Biochemist: The target is a SnoaL-like domain-containing protein.

Target sequence: MSTTADRLDVIDTCTRMGWYTDQRDWEALERVFTDEVRLDYTSLNGGEPAVVPAKGLVSAWAGLLGAFTATQHVFSNFLVDLDGDSAVCTAMFQATHRLPNEHGGPLWTLGGHYRFALVRTDDGWRIGDVVMTATWADGNQQLLTLASRSQES

Starting binder: MKEEYEEMMKAFFRIVREFAEENGLEFTGEIAFYFLTRFVGYVEDAPSMEEAEERLREKLREYLERRRAQ

Predicted starting complex, target first:
């Protein structure tokens, strides 16, 4: 099979992670991942990576990110390294979160880069390892607190 | 499944809010992403929700200690 086709499919899979999140298609988002996913978000606060069920991860993201009136993930500068049934994809990202409110600005943006490790499955490429390296953030840091209160009735 | 998710998220926001209030802190979005990711893991791995919550509180305390040590 062509390595060009595999490269495009890997990039497509990584792009779907952002797309399904922003479209609130949580069922489709679960299928982007392997059943368990290693997550390394330690650039934000140190500590250790975690291995979690994809279903739990998506449920948590739905609760956190779904509370915003909109989110928009933009990925770019994709680099793909293929090795048989495995792949590594790196990309730059910006993720903007919007929540109009009476306390401050409506936007908060996180920027940085991702490293994804993927495996070929019978259903296509799936992400099994995510390293997120946040390098900057801008906007209203209080938006998460405000979003959490809207979910507590 | 939907109920399980709601319970996990309610606990997460409660713990983070209580921690921020007790310590006079503002909790940023970057920090929430990290700690939520950890909490999903604690809920999966711990023998009970009480233990998962305590693990989250321990990590929040470590964060505060690092911040104050600057």
């Amino acid at each position: 099979m062509s390595t060009t086709a595999d490269r495009l499919d890997v990039i497509d899979t990584c792009t779907r992670m952002g797309w399904y999140t922003d479209q609130r298609d949580w069922e489709a988002l679960e299928r982007v991942f392997t059943d368990e996913v290693r997550l390394d978000y330690t650039s934000l606060n140190g500590g250790e990576p975690a291995v979690v069920p994809a279903k739990g991860l998506v449920s948590a993201w739905a609760g956190l990110l779904g509370a915003f009136t909109a989110t928009q993930h933009v990925f770019s500068n994709f680099l793909v390294d293929l090795d048989g049934d495995s792949a590594v994809c790196t990309a730059m990202f910006q993720a903007t979160h919007r929540l109009p409110n009476e306390h401050g600005g409506p936007l908060w943006t996180l920027g940085g880069h991702y490293r994804f490790a993927l495996v070929r499955t019978d259903d296509g490429w799936r992400i099994g390892d995510v390293v997120m390296t946040a390098t900057w953030a801008d906007g209203n840091q209080q938006l998460l607190t405000l979003a959490s209160r809207s979910q507590e009735s | 499944m939907k109920e399980e998710y709601e319970e996990m998220m309610k606990a997460f926001f409660r713990i983070v809010r209580e921690f921020a209030e007790e310590n006079g802190l503002e909790f940023t979005g970057e920090i929430a992403f990290y700690f939520l990711t950890r909490f999903v893991g604690y809920v999966e791995d711990a023998p009970s929700m009480e233990e998962a919550e305590e693990r989250l509180r321990e990590k929040l305390r470590e964060y505060l200690e690092r911040r104050r040590a600057q």

Structural biologist: Every structure and binding outcome here is a computed prediction, and none has been measured.

Biochemist: The first trial mutates the binder's alanine 32 to leucine and arginine 38 to tyrosine. What happens?

Structural biologist: Predicted affinity decreases, so the starting design remains the baseline. In its second helix, Ala32 lies against target Leu144, and Arg38 hydrogen-bonds to the backbone of target Glu48 and Pro49. Tyrosine may not reproduce those bonds, but the variant cannot be placed reliably.

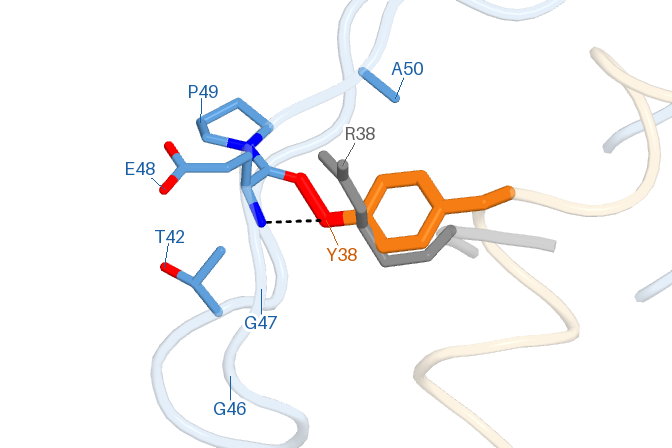
Arginine 38 to tyrosine near target Glu48 and Pro49, with the old side chain gray, the new orange and target residues blue. Here and below, any dashes link polar atoms that lie close in one sampled model; the text follows the consensus of the predictions, so the two can differ.

Biochemist: What about phenylalanine 33 to valine with glycine 41 to isoleucine?

Structural biologist: Predicted affinity decreases, with no dependable pose. Binder Phe33 rests on target Tyr41, Leu64 and Leu65, while Gly41 grazes target Val52. Valine may underfill that hydrophobic patch, or isoleucine may crowd its neighbors.

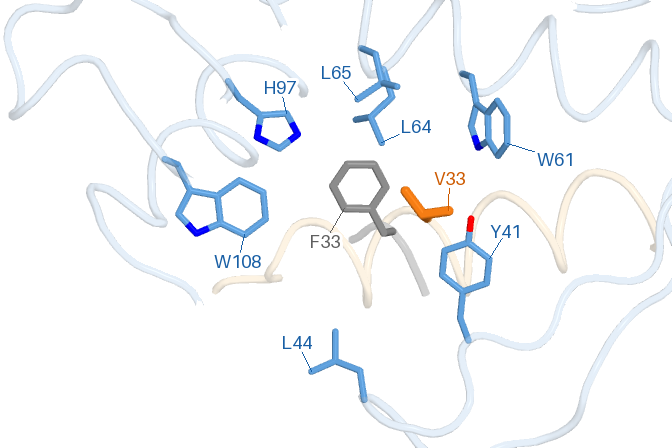
Phenylalanine 33 to valine beside target Tyr41, Leu64 and Leu65.

Biochemist: And phenylalanine 13 to methionine with phenylalanine 33 to methionine?

Structural biologist: Predicted affinity decreases, and placement is uncertain. Phe13, in the binder's first helix, meets target Leu64, Ser148 and Gln151. Methionine is hydrophobic too, so ring shape may matter at one or both positions.

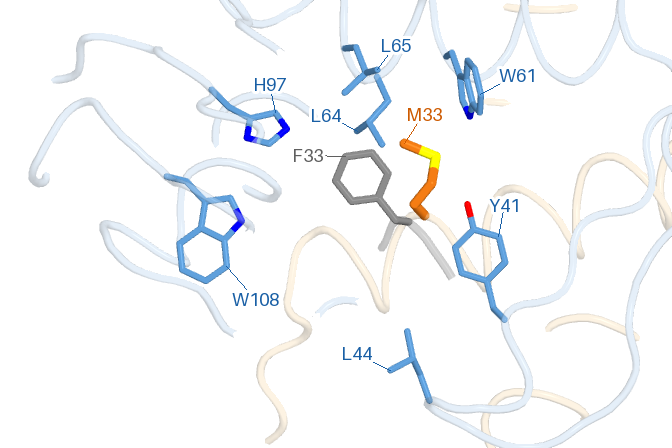
Phenylalanine 33 to methionine beside target Tyr41, Trp61 and Leu64.

Biochemist: Arginine 17 to glutamine, glutamate 30 to leucine and isoleucine 31 to arginine?

Structural biologist: Predicted affinity decreases, without a clear pose. Glutamine cannot keep binder Arg17's salt bridge to target Glu152, one possible cause. The other mutations also alter residues touching target Leu44.

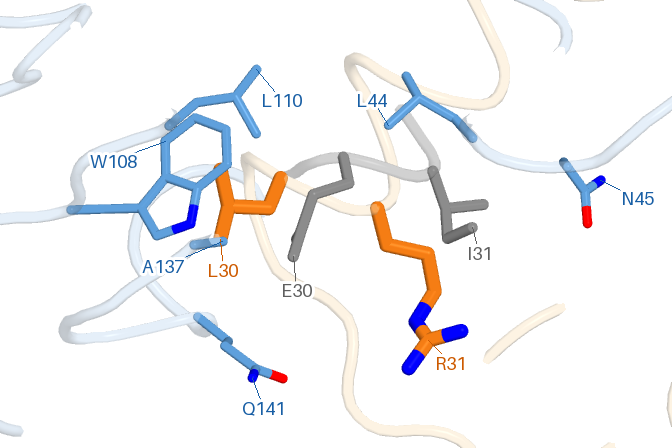
Glutamate 30 to leucine and isoleucine 31 to arginine, overlaid on the earlier pose near target Leu44 and Asn45.

Biochemist: Glutamate 30 to glutamine and threonine 37 to glutamine?

Structural biologist: Predicted affinity increases, making this the baseline. Binder Gln30 keeps glutamate's contacts with target Leu44 and Leu110. Where Thr37 met target Leu39, the longer Gln37 also reaches target Tyr41 and Leu57 and hydrogen-bonds to Trp61. That plausibly helps, though the mutations are not separated.

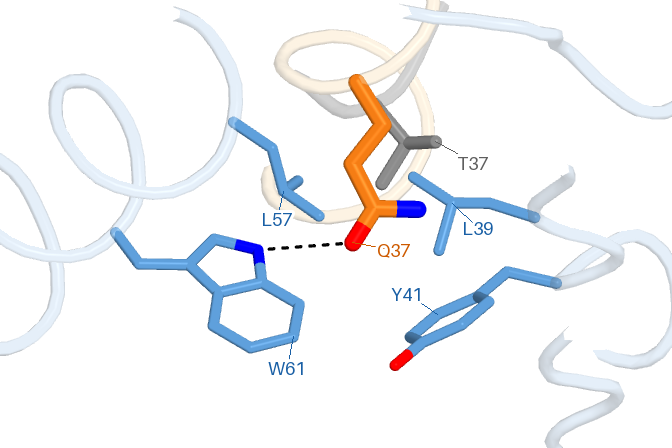
Threonine 37 to glutamine among target Leu39, Tyr41, Leu57 and Trp61.

Biochemist: Alanine 20 to leucine with glutamine 30 to lysine?

Structural biologist: There is a large decrease in predicted affinity. Binder Ala20 has no lasting target contact, and Gln30 touches target Leu44 and Leu110. With no trustworthy pose for the variant, the cause is unclear.

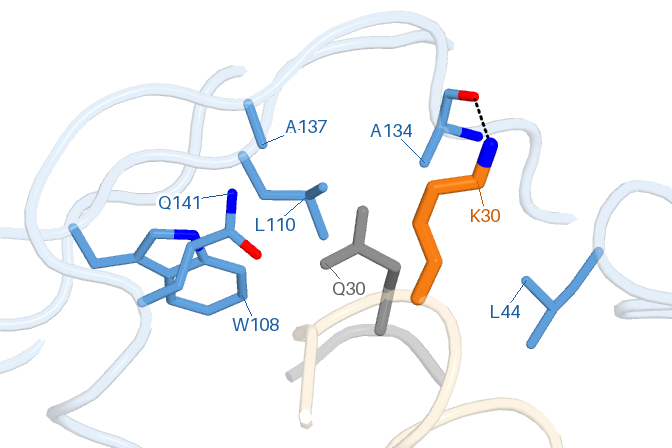
Glutamine 30 to lysine near target Leu44 and Leu110.

Biochemist: Valine 40 to alanine and glutamate 44 to leucine?

Structural biologist: Predicted affinity increases, and both carry forward. Binder Ala40 keeps valine's contact with target Gly56 but loses Val52. Binder Leu44 trades glutamate's contact with target Pro53 for a light touch on Gly56 and Ser59. The binder shifts, bringing its Lys10 against target Ser153 and its Phe13 against Glu152. Less bulk may permit this reseating.

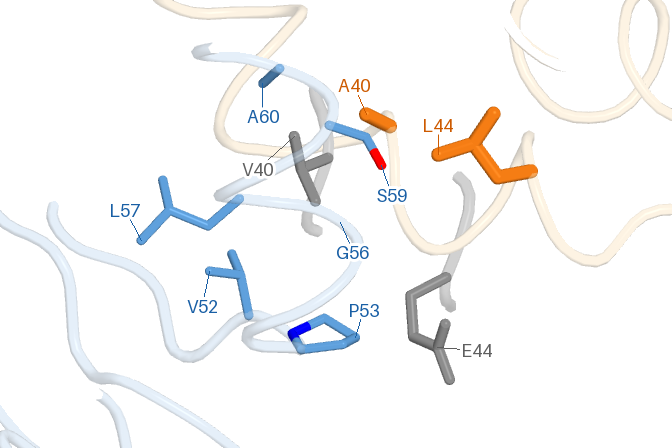
Valine 40 to alanine and glutamate 44 to leucine near target Val52, Pro53 and Gly56.

Biochemist: Glutamine 37 to leucine with tyrosine 42 to glutamate?

Structural biologist: Predicted affinity decreases sharply, leaving no reliable pose. Leucine cannot make Gln37's hydrogen bond to target Trp61, whereas binder Tyr42 only skims target Val51. The missing bond seems the likelier cause.

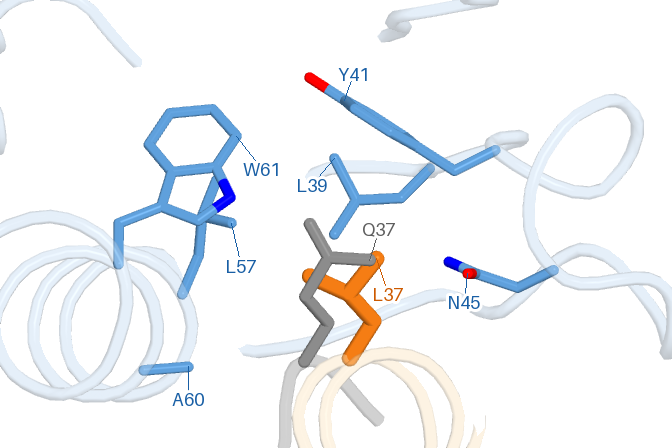
Glutamine 37 to leucine near target Tyr41 and Trp61.

Biochemist: Phenylalanine 33 to asparagine and leucine 36 to arginine?

Structural biologist: Predicted affinity decreases greatly, and the pose is unresolved. Binder Phe33 sits among target Tyr41, Leu44, Trp61 and Leu64, and Leu36 covers target Ala60. Polar replacements probably suit this greasy surface poorly.

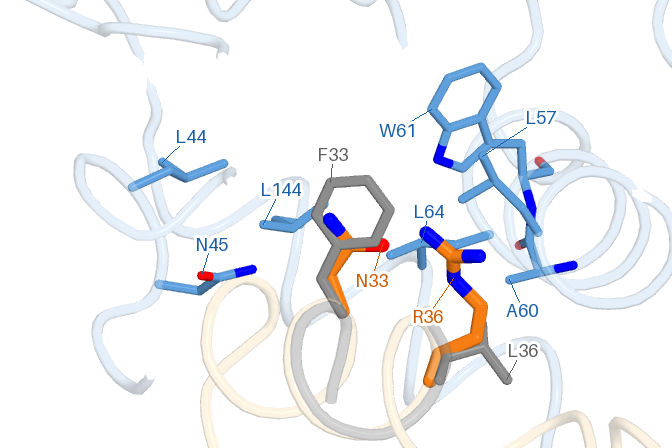
Phenylalanine 33 to asparagine and leucine 36 to arginine, overlaid on the earlier pose near target Ala60, Trp61 and Leu64.

Biochemist: Leucine 36 to asparagine with alanine 40 to serine?

Structural biologist: The result is a large decrease in predicted affinity, with no convincing placement. The original side chains face target Ala60 and Gly56, where polar groups might shed water without finding partners.

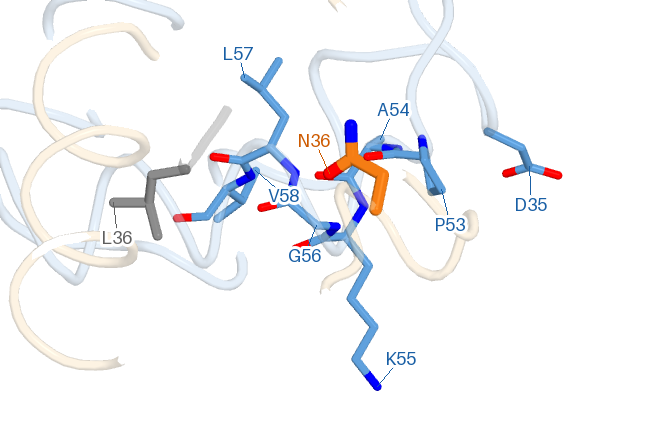
Leucine 36 to asparagine, overlaid on the earlier pose near target Gly56 and Leu57.

Biochemist: Methionine 9 to asparagine and glycine 41 to asparagine?

Structural biologist: Predicted affinity decreases. Binder position 9 stays in faint contact around target Ser59 and Gly63. Unlike glycine, Asn41 hydrogen-bonds to target Val51's backbone and leans on Val52. However, Gln37 loses its packing against target Trp61, which may outweigh the new bond.

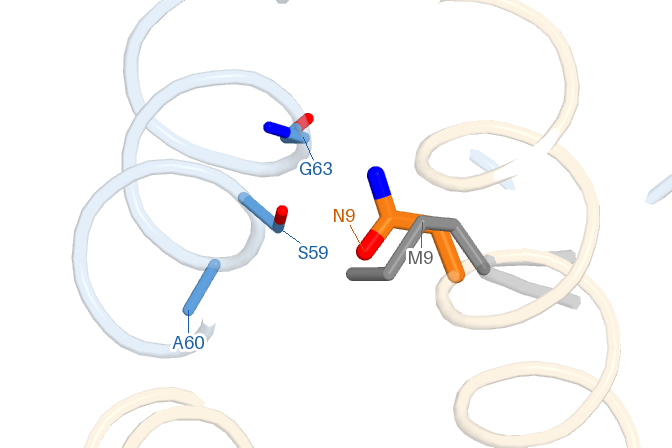
Methionine 9 to asparagine near target Ser59, Ala60 and Gly63.

Biochemist: Tyrosine 5 to lysine, lysine 10 to arginine and glutamine 30 to lysine?

Structural biologist: Predicted affinity increases greatly, giving a new baseline. Binder position 5 loses its hydrogen bond to target Lys55. Arg10 still meets target Glu152 and Ser153, without lysine's backbone bond. Lys30 keeps target Leu44 and Asn45 but loses Leu144. These contacts don't explain the gain, and Lys30's earlier showing suggests that context matters.

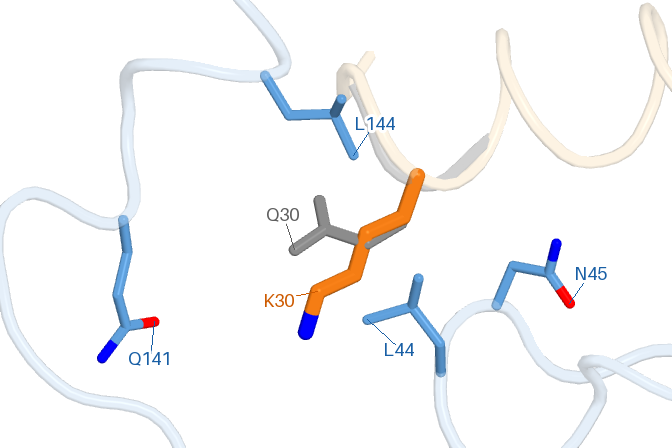
Glutamine 30 to lysine near target Leu44, Asn45 and Leu144.

Biochemist: Alanine 32 to valine with alanine 46 to valine?

Structural biologist: Predicted affinity decreases. Binder Val32 presses on target Ser148, which alanine only brushes, and loop position 46 stays clear of the target. Valine's poorer helix propensity might cost more than the contact gains.

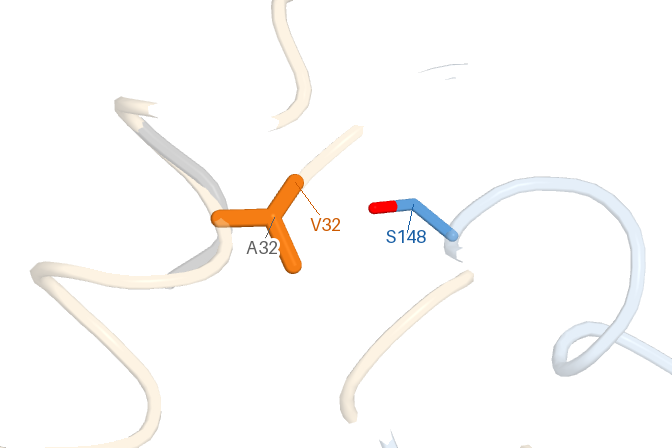
Alanine 32 to valine beside target Ser148.

Biochemist: Lysine 2 to glutamate, alanine 20 to leucine and threonine 28 to serine?

Structural biologist: Predicted affinity increases, so the baseline takes all three. Binder positions 2 and 20 have no steady target contact before or after, and loop residue Ser28 grazes target Thr145 as threonine does. The interface offers no explanation.

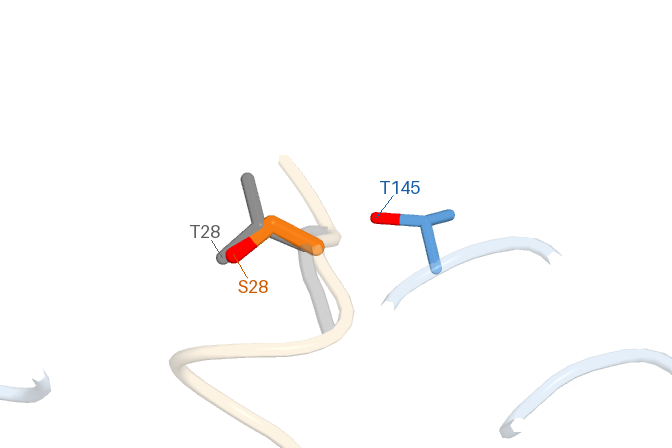
Threonine 28 to serine beside target Thr145.

Biochemist: Glutamine 37 to lysine and alanine 40 to valine?

Structural biologist: Predicted affinity decreases steeply, with no credible pose. Lysine would put a charge among target Leu39, Tyr41 and Leu57, and valine restores bulk near target Gly56. Since Val40 is tolerated in earlier baselines, Lys37 is more suspect.

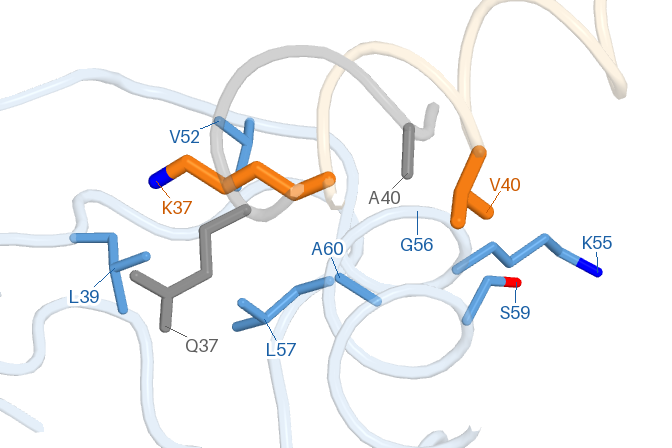
Glutamine 37 to lysine and alanine 40 to valine, overlaid on the earlier pose near target Leu39, Gly56 and Leu57.

Biochemist: Alanine 32 to leucine with glycine 41 to alanine?

Structural biologist: A large decrease in predicted affinity follows. Binder Leu32 packs against target Ser148 and Ala41 against target Pro53, where the smaller residues hardly touch the target. Meanwhile, the binder's Arg14 and Arg17 lose packing on target Glu152 and Arg149, respectively. Extra bulk may lever the first helix away.

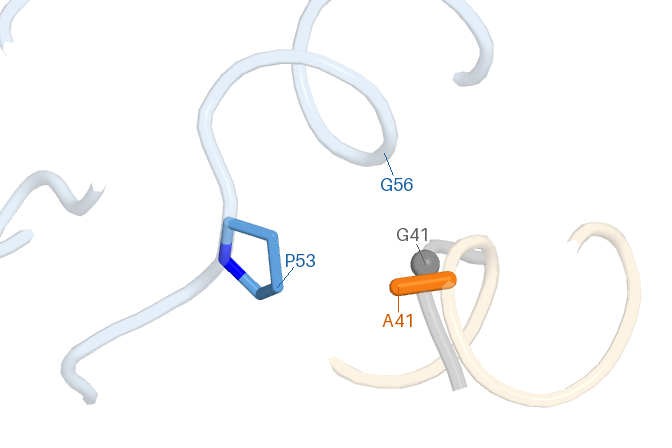
Glycine 41 to alanine near target Pro53 and Gly56.

Biochemist: Lysine 30 to leucine and leucine 44 to histidine?

Structural biologist: Predicted affinity decreases greatly, despite added contacts. Binder Leu30 keeps target Leu44 and adds Leu144. His44 lies against target Lys55 and Gly56 and hydrogen-bonds to Ser59, which leucine only skims. Binder Arg10 loses target Glu152, though that may not explain the whole drop.

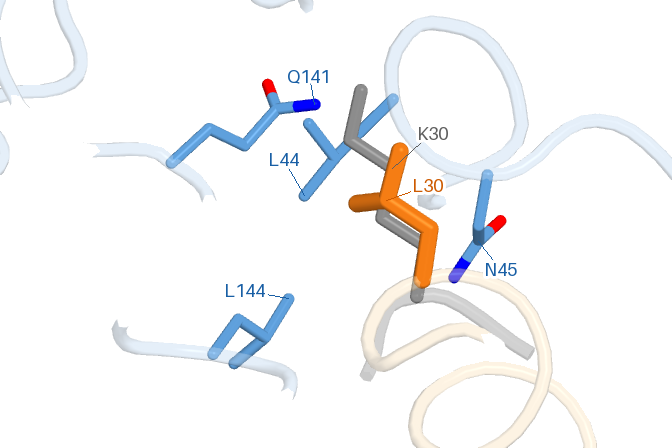
Lysine 30 to leucine near target Leu44 and Leu144.

Biochemist: Which design is best overall?

Structural biologist: The baseline that adds Glu2, Leu20 and Ser28. Its predicted affinity is far above the start's, and its interface is modelled with confidence.

Final binder: MEEEKEEMMRAFFRIVREFLEENGLEFSGKIAFYFLQRFAGYVLDAPSMEEAEERLREKLREYLERRRAQ

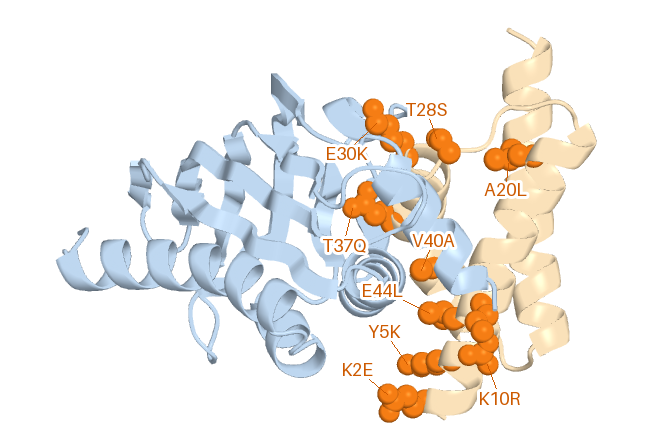
The final complex, with the target pale blue, the binder pale orange and side chains differing from the start as orange spheres.

Biochemist: What does this target want from a binder?

Structural biologist: The predictions favor hydrophobic binder residues around target Leu64: aromatic Phe13 and Phe33, plus Leu36. They favor a neutral hydrogen-bonding glutamine at 37, reaching target Trp61. Binder arginines 10, 14 and 17 gather around target Glu152, with Arg17 forming a salt bridge, while Arg38 bonds to target Glu48's backbone.

They also favor small residues at binder positions 32, 40 and 41. They disfavor polar replacements at 33 and 36, leucine or lysine at 37, leucine at 30, and new contacts that cost existing ones. Because every trial combines mutations, each preference remains an inference.